The starting design was a 76-residue minibinder that lay against its target, an exonuclease domain-containing protein, mainly through its first helix and the loop leading into it.

Target sequence: MKTVYLDTETTGISDDDEIVEITIIDDDGKPIVNTLVKPVYHSNWPGAERVHGISPIDVRHAPTQSQISDKIRDAVKDTRVVIYNSPFDSKFLPELEDAAEIKCAMRAFAEFNKSRWKSLTNATKIIGYEWEGAHRALADTLALRAVWKHIQ

Starting binder: QVIRTEDGKKVFEAESEEPVFDIRNAFDVIDEMMDELEEENPEELKGKKYEIEVYVEEVEDDGDTVTIARLRVKVV

Folding the sequences together gives this model.
């Protein structure tokens, strides 16, 4: 069974929010999907933009989620999908129904570390992983992969 | 930070000083809140078993609605 790692950026944290970026990488760290996404029901997200830096202008020519849904499904089909705090991202991705299994790296790290759950930022500090670049989906997905591999 | 007793167990409550807008932001804020609670209450929390409940709430702030993080920690 192949393993893939997935992360998203969103317009917010509510159930009504939408993705604005998605990255899926393989077990070797190579991108399978790495794209901005144009939300359908949101024209702006100033709070979330402050955190991830993705503006309405950045996504104005990006595909919608429905336009890339088959690419997402193909990337996760019959795989182990690893996500940091998987219940969150799963809300936005019905395509994950095609996965063989979904693993929460946040829960797995807490068990490994014998602690309460930790943010991805704190987990990477604990294992000594040095981030490169801004907090975007690709950088987050690479960090997620590093955490998962550390605890195997 | 508020200390209460429920069913003979101490309960700590806290809320974020800053709004949360993104899941990364929310978990970083909550993680920092937990570190602070453990540092301020070492006899009750540090190295102890406790349960954490985390939730986000919409609250009114000067005519706007913002989302904050709240947590509730019960010492087992």
């Amino acid at each position: 069974m192949k393993t893939v790692y997935l992360d998203t950026e969103t317009t917010g944290i509510s159930d009504d929010d939408e993705i604005v970026e998605i990255t899926i990488i393989d077990d070797d760290g190579k991108p399978i999907v790495n794209t901005l996404v144009k939300p359908v029901y949101h024209s702006n997200w100033p709070g979330a933009e402050r955190v991830h830096g993705i503006s309405p202008i950045d996504v104005r020519h990006a595909p919608t989620q429905s336009q890339i849904s088959d690419k997402i499904r193909d990337a996760v089909k019959d795989t182990r999908v690893v996500i940091y705090n998987s219940p969150f991202d799963s809300k936005f991705l019905p395509e994950l129904e095609d996965a063989a299994e979904i693993k929460c790296a946040m829960r797995a790290f807490a068990e490994f570390n014998k602690s309460r759950w930790k943010s991805l930022t704190n987990a990477t500090k604990i294992i000594g992983y040095e981030w490169e670049g801004a907090h975007r989906a690709l950088a987050d997905t690479l960090a997620l992969r590093a955490v998962w591999k550390h605890i195997q | 930070q508020v200390i209460r007793t429920e069913d003979g167990k101490k309960v700590f409550e806290a809320e974020s000083e800053e709004p949360v807008f993104d899941i990364r932001n929310a978990f970083d804020v909550i993680d920092e809140m937990m570190d602070e609670l453990e540092e301020e209450n070492p006899e009750e929390l540090k190295g102890k078993k406790y349960e954490i409940e985390v939730y986000v709430e919409e609250v009114e702030d000067d005519g706007d609605t913002v989302t904050i993080a709240r947590l509730r920690v019960k010492v087992v």

In that loop, the binder's Phe21 and Asp22 rested on a target helix, at Gly47 and Val51 respectively. Along the binder's helix, Ile23 met the target's Phe88, Arg24 paired with its Asp140, and Phe27 and Ile30 leaned on its Trp117. The binder's Asp28, Asp31 and Asp35 faced a polar stretch of the target running from Arg116 to Asn122.

Nothing here was measured: the structures and the outcomes all came from a prediction model. Each mutant was built on the best design so far, called the baseline, and compared with it.

The first mutant had valine in place of Ile23, valine in place of Asp28 and arginine in place of Ile52, and predicted binding got worse. The model could not place it reliably. Valine cannot make Asp28's hydrogen bonds to the target's Ser119 and Thr121, and it has less reach than Ile23 had toward Phe88. The new arginine also put a positive charge where Ile52 had touched the target's Arg116. Any of these could have contributed.

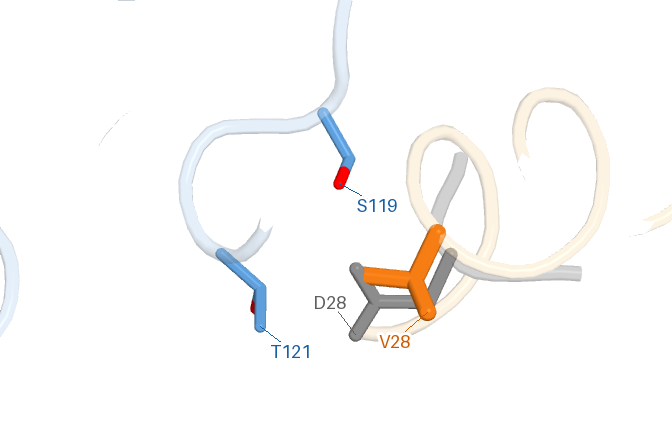
Valine in place of Asp28, laid onto the earlier pose near Ser119 and Thr121, with the old side chain gray, the new one orange and target residues blue. Each close-up shows one of several predicted models, with close polar atoms joined by dashes; the description keeps to bonds found in a majority of the models.

With lysine in place of Phe27, threonine in place of Glu38 and glutamine in place of Tyr50, the next mutant proved inferior to the baseline in modelled binding. Its position on the target was uncertain. Phe27 had nestled among the target's Asn85, Met106, Trp117 and Ser119, where a charge may be costly to bury. The other two residues had only grazed the target's Arg116, though their edits could not be ruled out.

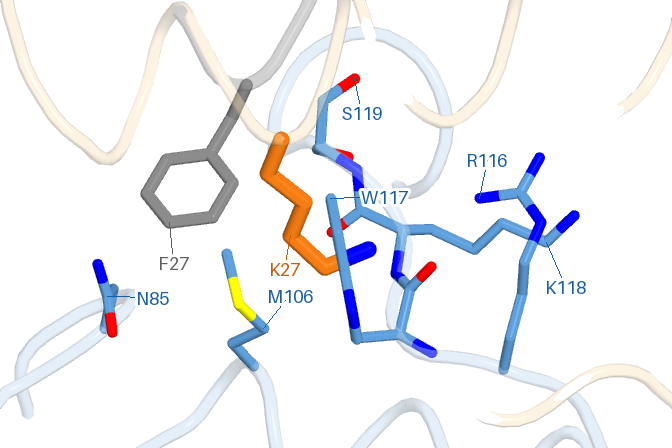
Lysine in place of Phe27, laid onto the earlier pose among the target's Asn85, Met106, Trp117 and Ser119.

Modelling asparagine in place of Arg24 suggested essentially unchanged binding. The arginine had formed a salt bridge with the target's Asp140 and a hydrogen bond with His135, while the asparagine simply hydrogen-bonded to Asp140. The salt bridge apparently added little, perhaps because charged groups give up favorable contacts with water when they pair.

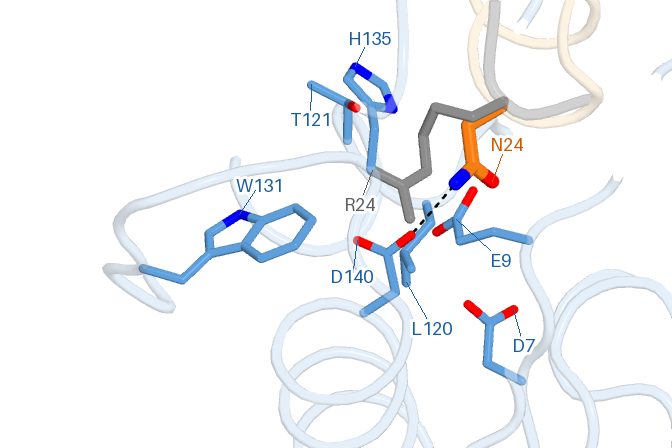
Asparagine in place of Arg24, with the target's His135 and Asp140.

For glutamine in place of Arg24 together with valine in place of Ile52, predicted binding stayed about level. The glutamine let go of the target's His135 and Asp140 and only brushed Leu120, Thr121 and Trp131. The valine traded contact with the target's Arg116 for a faint touch on Trp117. Neither original side chain seemed essential.

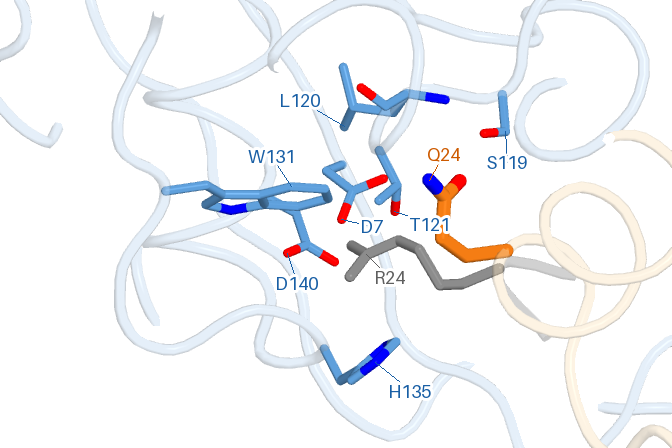
Glutamine in place of Arg24, with the target's Leu120, Thr121, Trp131, His135 and Asp140.

Next came asparagine in place of Asp31, which gave a looser binder than the baseline in the prediction. No dependable pose emerged. Asp31 had formed a salt bridge with the target's Arg116 and hydrogen bonds with Asn122 and with both the side chain and backbone of Ser119. Asparagine is nearly the same shape, but it is neutral and swaps an acceptor oxygen for a donor group, so this site probably depended on the carboxylate itself.

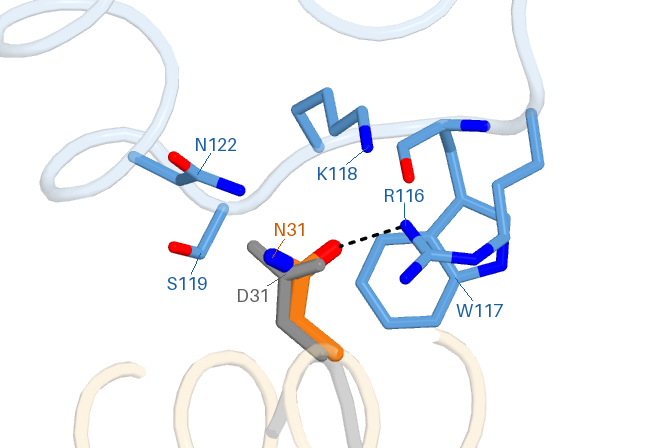
Asparagine in place of Asp31, beside the target's Arg116, Ser119 and Asn122.

With valine in place of Glu15 and leucine in place of Phe27, the target was expected to be held much more tightly. Position 15, on a binder strand, made no lasting contact either way. Leucine kept the target's Asn85 and Trp117 but gave up Met106 and Ser119, and the binder's Ile52 and Val56 also lost their contacts. Those losses did not explain the gain, though leucine may have let the helix seat more comfortably. Both edits entered the baseline.

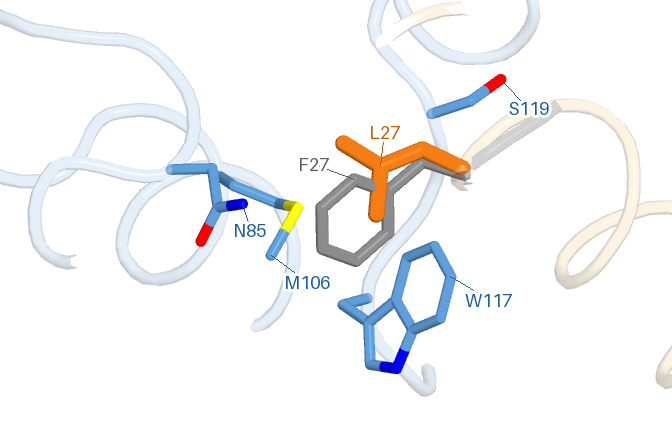
Leucine in place of Phe27, among the target's Asn85, Met106, Trp117 and Ser119.

When it came to glutamate in place of Asp22, glutamate in place of Asp28 and tyrosine in place of Asp31, computed binding got far worse. The model found no convincing arrangement. The glutamates preserved charge but added length, one near the target's Glu9 and the other at Ser119 and Thr121. Tyrosine put a bulky ring where Asp31 had engaged the target's Arg116, Ser119 and Asn122. That was a likely problem, but it was not tested alone.

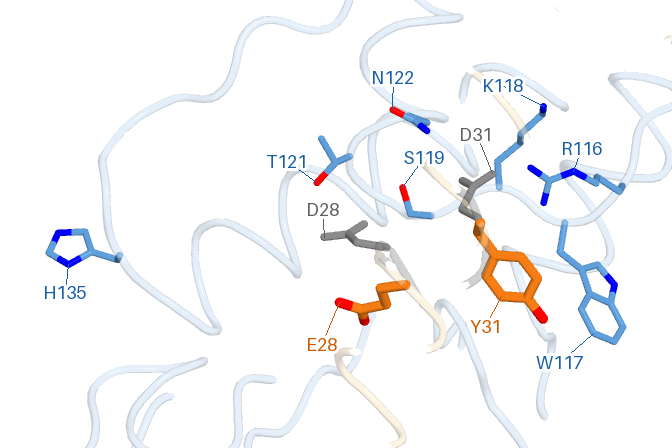
Tyrosine in place of Asp31 and glutamate in place of Asp28, near the target's Arg116, Ser119, Thr121 and Asn122.

A mutant with tyrosine in place of Ile23 and alanine in place of Arg24 came out inferior in predicted binding. The tyrosine stayed on the target's Phe88 and hydrogen-bonded to Asn85, which the binder's Leu27 no longer touched. Alanine lost the salt bridges that Arg24 made in this baseline with the target's Asp7 and Asp140. Since position 24 had tolerated other edits, crowding by the tyrosine was plausible, though unproven.

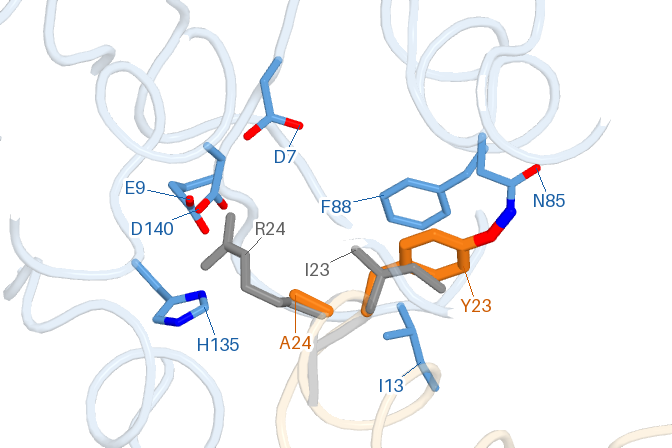
Tyrosine in place of Ile23 and alanine in place of Arg24, with the target's Asp7, Asn85, Phe88 and Asp140.

The prediction for leucine in place of Arg24, phenylalanine in place of Leu27 and threonine in place of Asp31 pointed to much poorer binding. The pose could not be trusted. These edits put a greasy side chain by the target's Asp7 and Asp140, returned a ring beside Trp117, and removed the charge facing Arg116. Their separate costs were unknown.

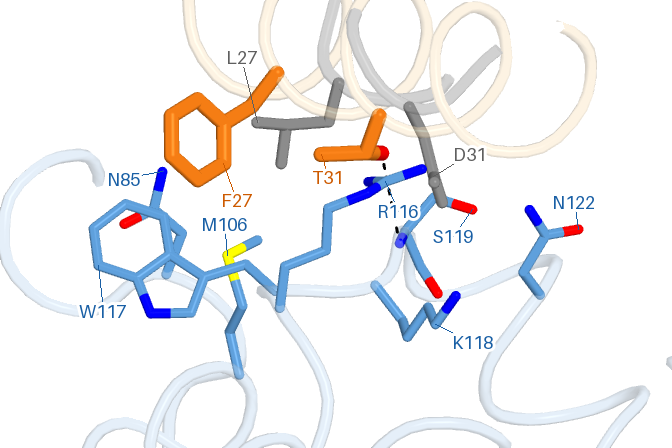
Threonine in place of Asp31 and phenylalanine in place of Leu27, near the target's Asn85, Arg116, Trp117, Ser119 and Asn122.

With histidine in place of Ile30, modelled binding deteriorated. Both side chains lay against the target's Trp117, and the mutant even added contacts, from the binder's Leu27 to Met106 and from its Val54 to Trp117. The contacts offered no clear explanation, although a polar ring may cover tryptophan less favorably than an aliphatic side chain does.

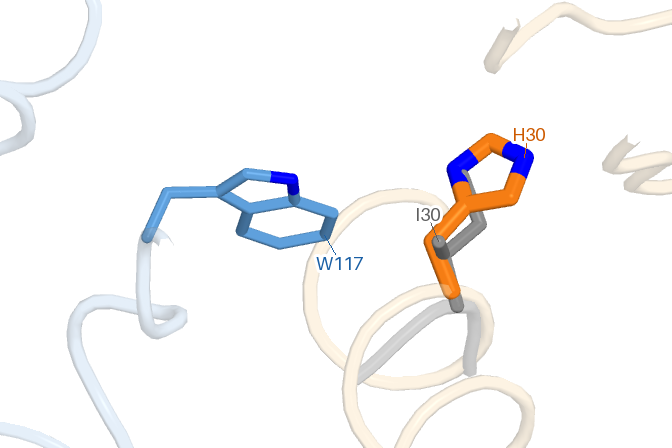
Histidine in place of Ile30, against the target's Trp117.

Phenylalanine in place of Asp22 made for a looser predicted binder than the baseline. The aspartate had touched the target's Val51 while sitting close to the like charge of Glu9. Phenylalanine removed that repulsion and spread across the target's Glu9, Thr10, Ala48, Val51 and His52. Wider contact did not help, possibly because the ring was too large or pressed on polar groups.

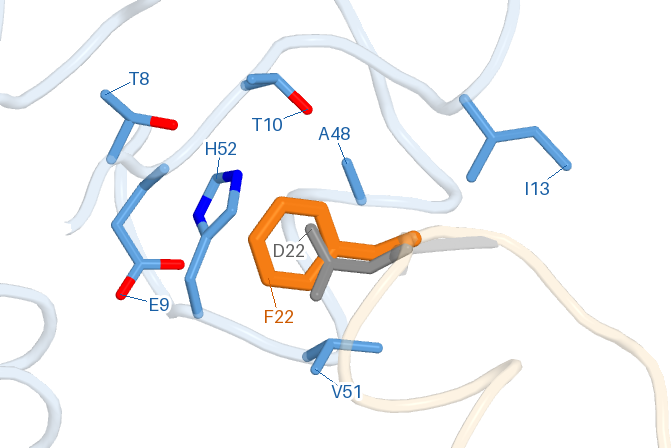
Phenylalanine in place of Asp22, among the target's Glu9, Thr10, Ala48, Val51 and His52.

Given isoleucine in place of Val20, glutamate in place of Asp31 and isoleucine in place of Met34, the binder was expected to hold the target far more weakly. Ile20 made fuller contact with the target's Ile13, and Ile34 stayed on Arg116. Glu31 still hydrogen-bonded to the target's Ser119 and Asn122 but lost both the salt bridge and the backbone hydrogen bond with Arg116. This hinted that length mattered as well as charge, although the other edits may have shared the blame.

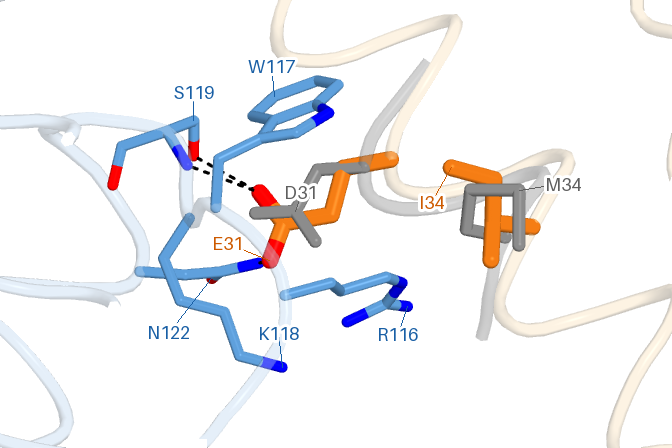
Glutamate in place of Asp31 and isoleucine in place of Met34, with the target's Arg116, Ser119 and Asn122.

As for methionine in place of Ile23, predicted binding stayed roughly where it was. Methionine kept the target's Phe88 and also reached Ile13, while the binder's Phe21, Leu27 and Val56 picked up contacts. The site appeared to accept a flexible nonpolar chain without rewarding its extra reach, so isoleucine stayed.

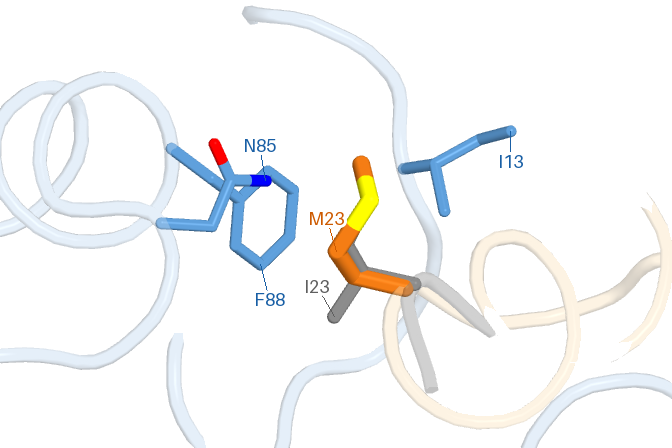
Methionine in place of Ile23, with the target's Ile13 and Phe88.

The mutant with isoleucine in place of Asp22 was superior to the baseline in computed binding. Isoleucine removed the negative charge near the target's Glu9 and settled against Ala48, Val51 and His52, while the binder's Phe21 gained contact with Val51. Phenylalanine had removed the charge too, so the difference probably lay in fit: isoleucine covered the target helix without pushing onto Glu9 and Thr10. This mutant became the baseline.

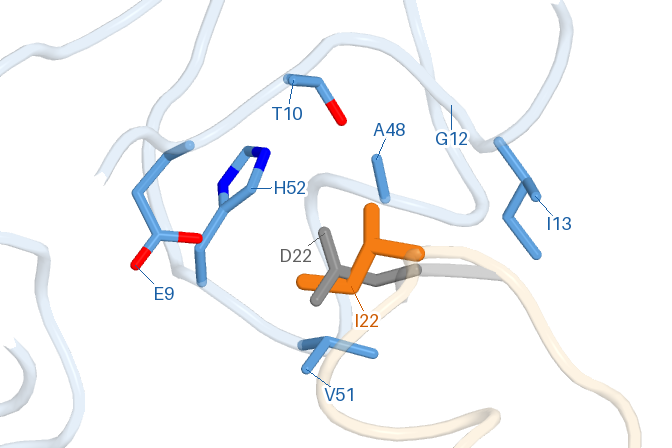
Isoleucine in place of Asp22, with the target's Glu9, Ala48, Val51 and His52.

Modelling tyrosine in place of Ile23, this time alone, suggested much poorer binding. Where isoleucine had rested on the target's Phe88, the tyrosine left the binder with no reliable placement. Since methionine had been tolerated, a rigid ring with a polar tip seemed to be more than this spot could accommodate.

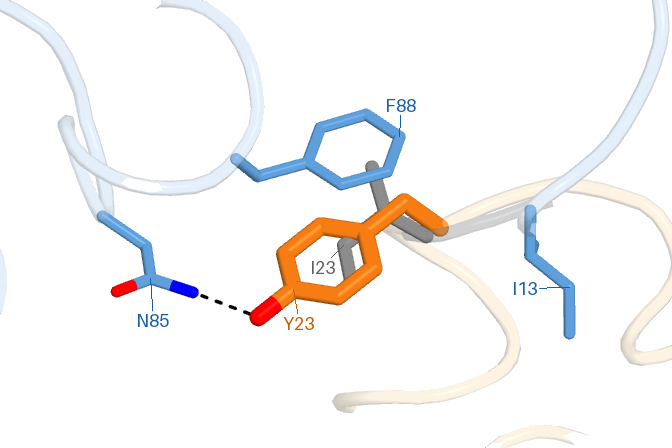
Tyrosine in place of Ile23, near the target's Ile13, Asn85 and Phe88.

For phenylalanine in place of Leu27, predicted binding declined. The ring regained the target's Met106 and Ser119 while keeping Asn85 and Trp117, yet touching more was no advantage. This lone reversal showed that the model preferred leucine here, perhaps for its smaller bulk. It supported a role for leucine in the earlier gain while leaving Val15's share open.

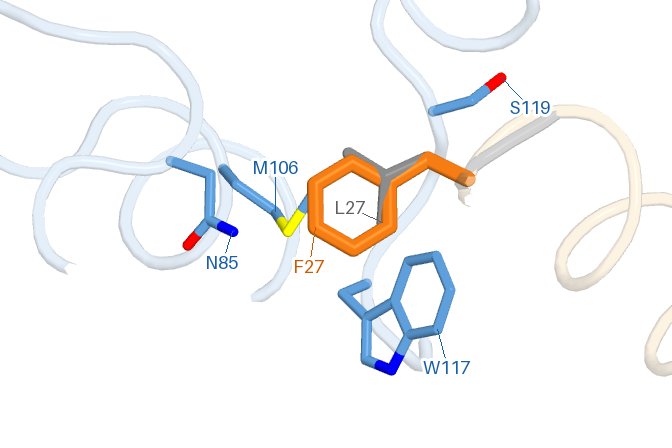
Phenylalanine in place of Leu27, among the target's Asn85, Met106, Trp117 and Ser119.

With leucine in place of Asp28, the result was a far looser predicted binder, which the model could not position with confidence. Leucine cannot replace the aspartate's hydrogen bonds to the target's Ser119 and Thr121, and it may have covered their hydroxyls without satisfying them. The earlier valine and glutamate mutants were consistent with a need for a short polar partner here.

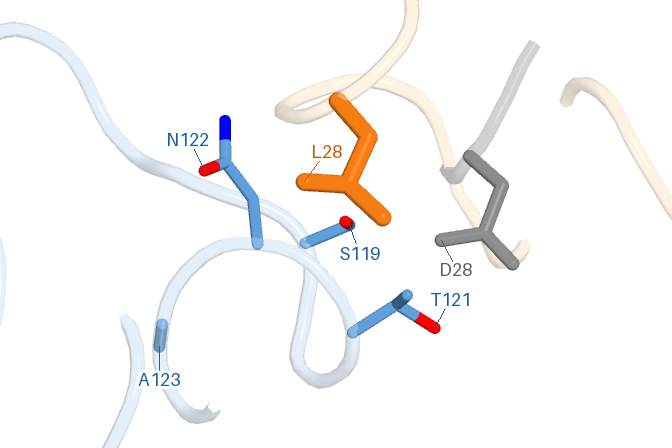
Leucine in place of Asp28, laid onto the earlier pose beside the target's Ser119 and Thr121.

With leucine in place of Ala26, valine in place of Ile30 and isoleucine in place of Leu71, the target was expected to be held more tightly. Alanine had scarcely reached the target's Ile13, whereas leucine sat against it. Valine preserved the contact with Trp117, and position 71, on a binder strand, had no consistent target contact before or after. Filling the gap by Ile13 was a plausible reason for the gain, but no edit was isolated. All three were kept.

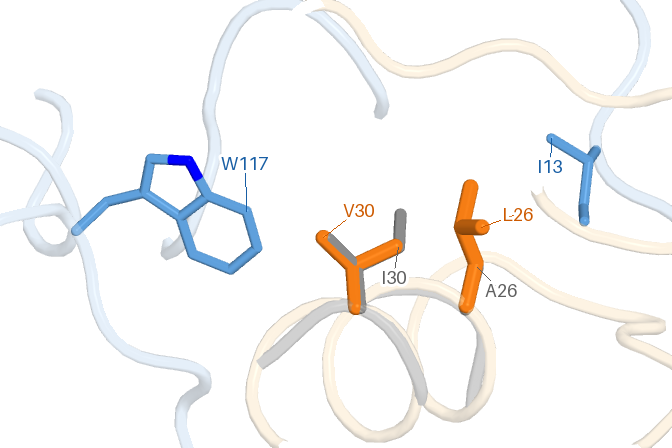
Valine in place of Ile30 and leucine in place of Ala26, with the target's Trp117 and Ile13.

That mutant was the best design overall, with a confidently modelled interface and much better predicted binding than the start. It carried the new residues Val15, Ile22, Leu26, Leu27, Val30 and Ile71.

Final binder: QVIRTEDGKKVFEAVSEEPVFIIRNLLDVVDEMMDELEEENPEELKGKKYEIEVYVEEVEDDGDTVTIARIRVKVV

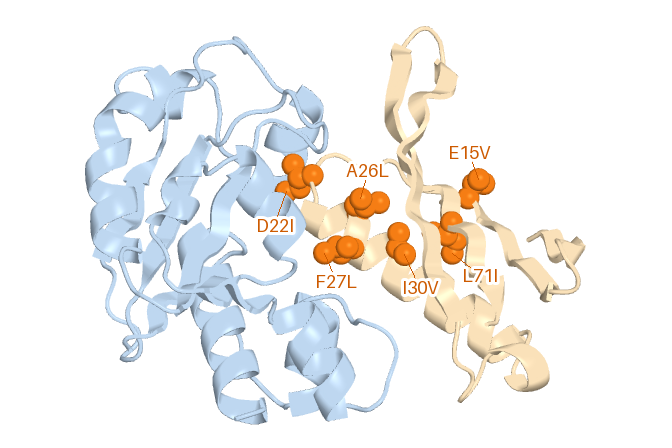
The final complex, with the target pale blue, the binder pale orange and the side chains that differ from the start shown as orange spheres.

For this target, the predictions favor a binder with well-fitted aliphatic side chains next to a precise polar anchor. The anchor is the binder's Asp28, facing the target's Ser119 and Thr121, and its Asp31, facing Arg116, Ser119 and Asn122. Every mutant that altered either aspartate fared worse. The binder's Met34, Asp35, Glu38 and Tyr50 also surround Arg116 in the final model, though none was tested alone, and its Arg24 appears replaceable despite its salt bridges.

On the nonpolar side, the predictions favor isoleucine at binder position 22 against the target's Ala48, Val51 and His52, isoleucine or methionine at 23 against Phe88, and leucine at 27 against Asn85 and Trp117. Valine or isoleucine suits position 30 on Trp117, and leucine at 26 may help by reaching Ile13. They argue against a negative charge at 22 near the target's Glu9, and against rings at 22, 23, 27 and 30, even when those rings touch more of the target.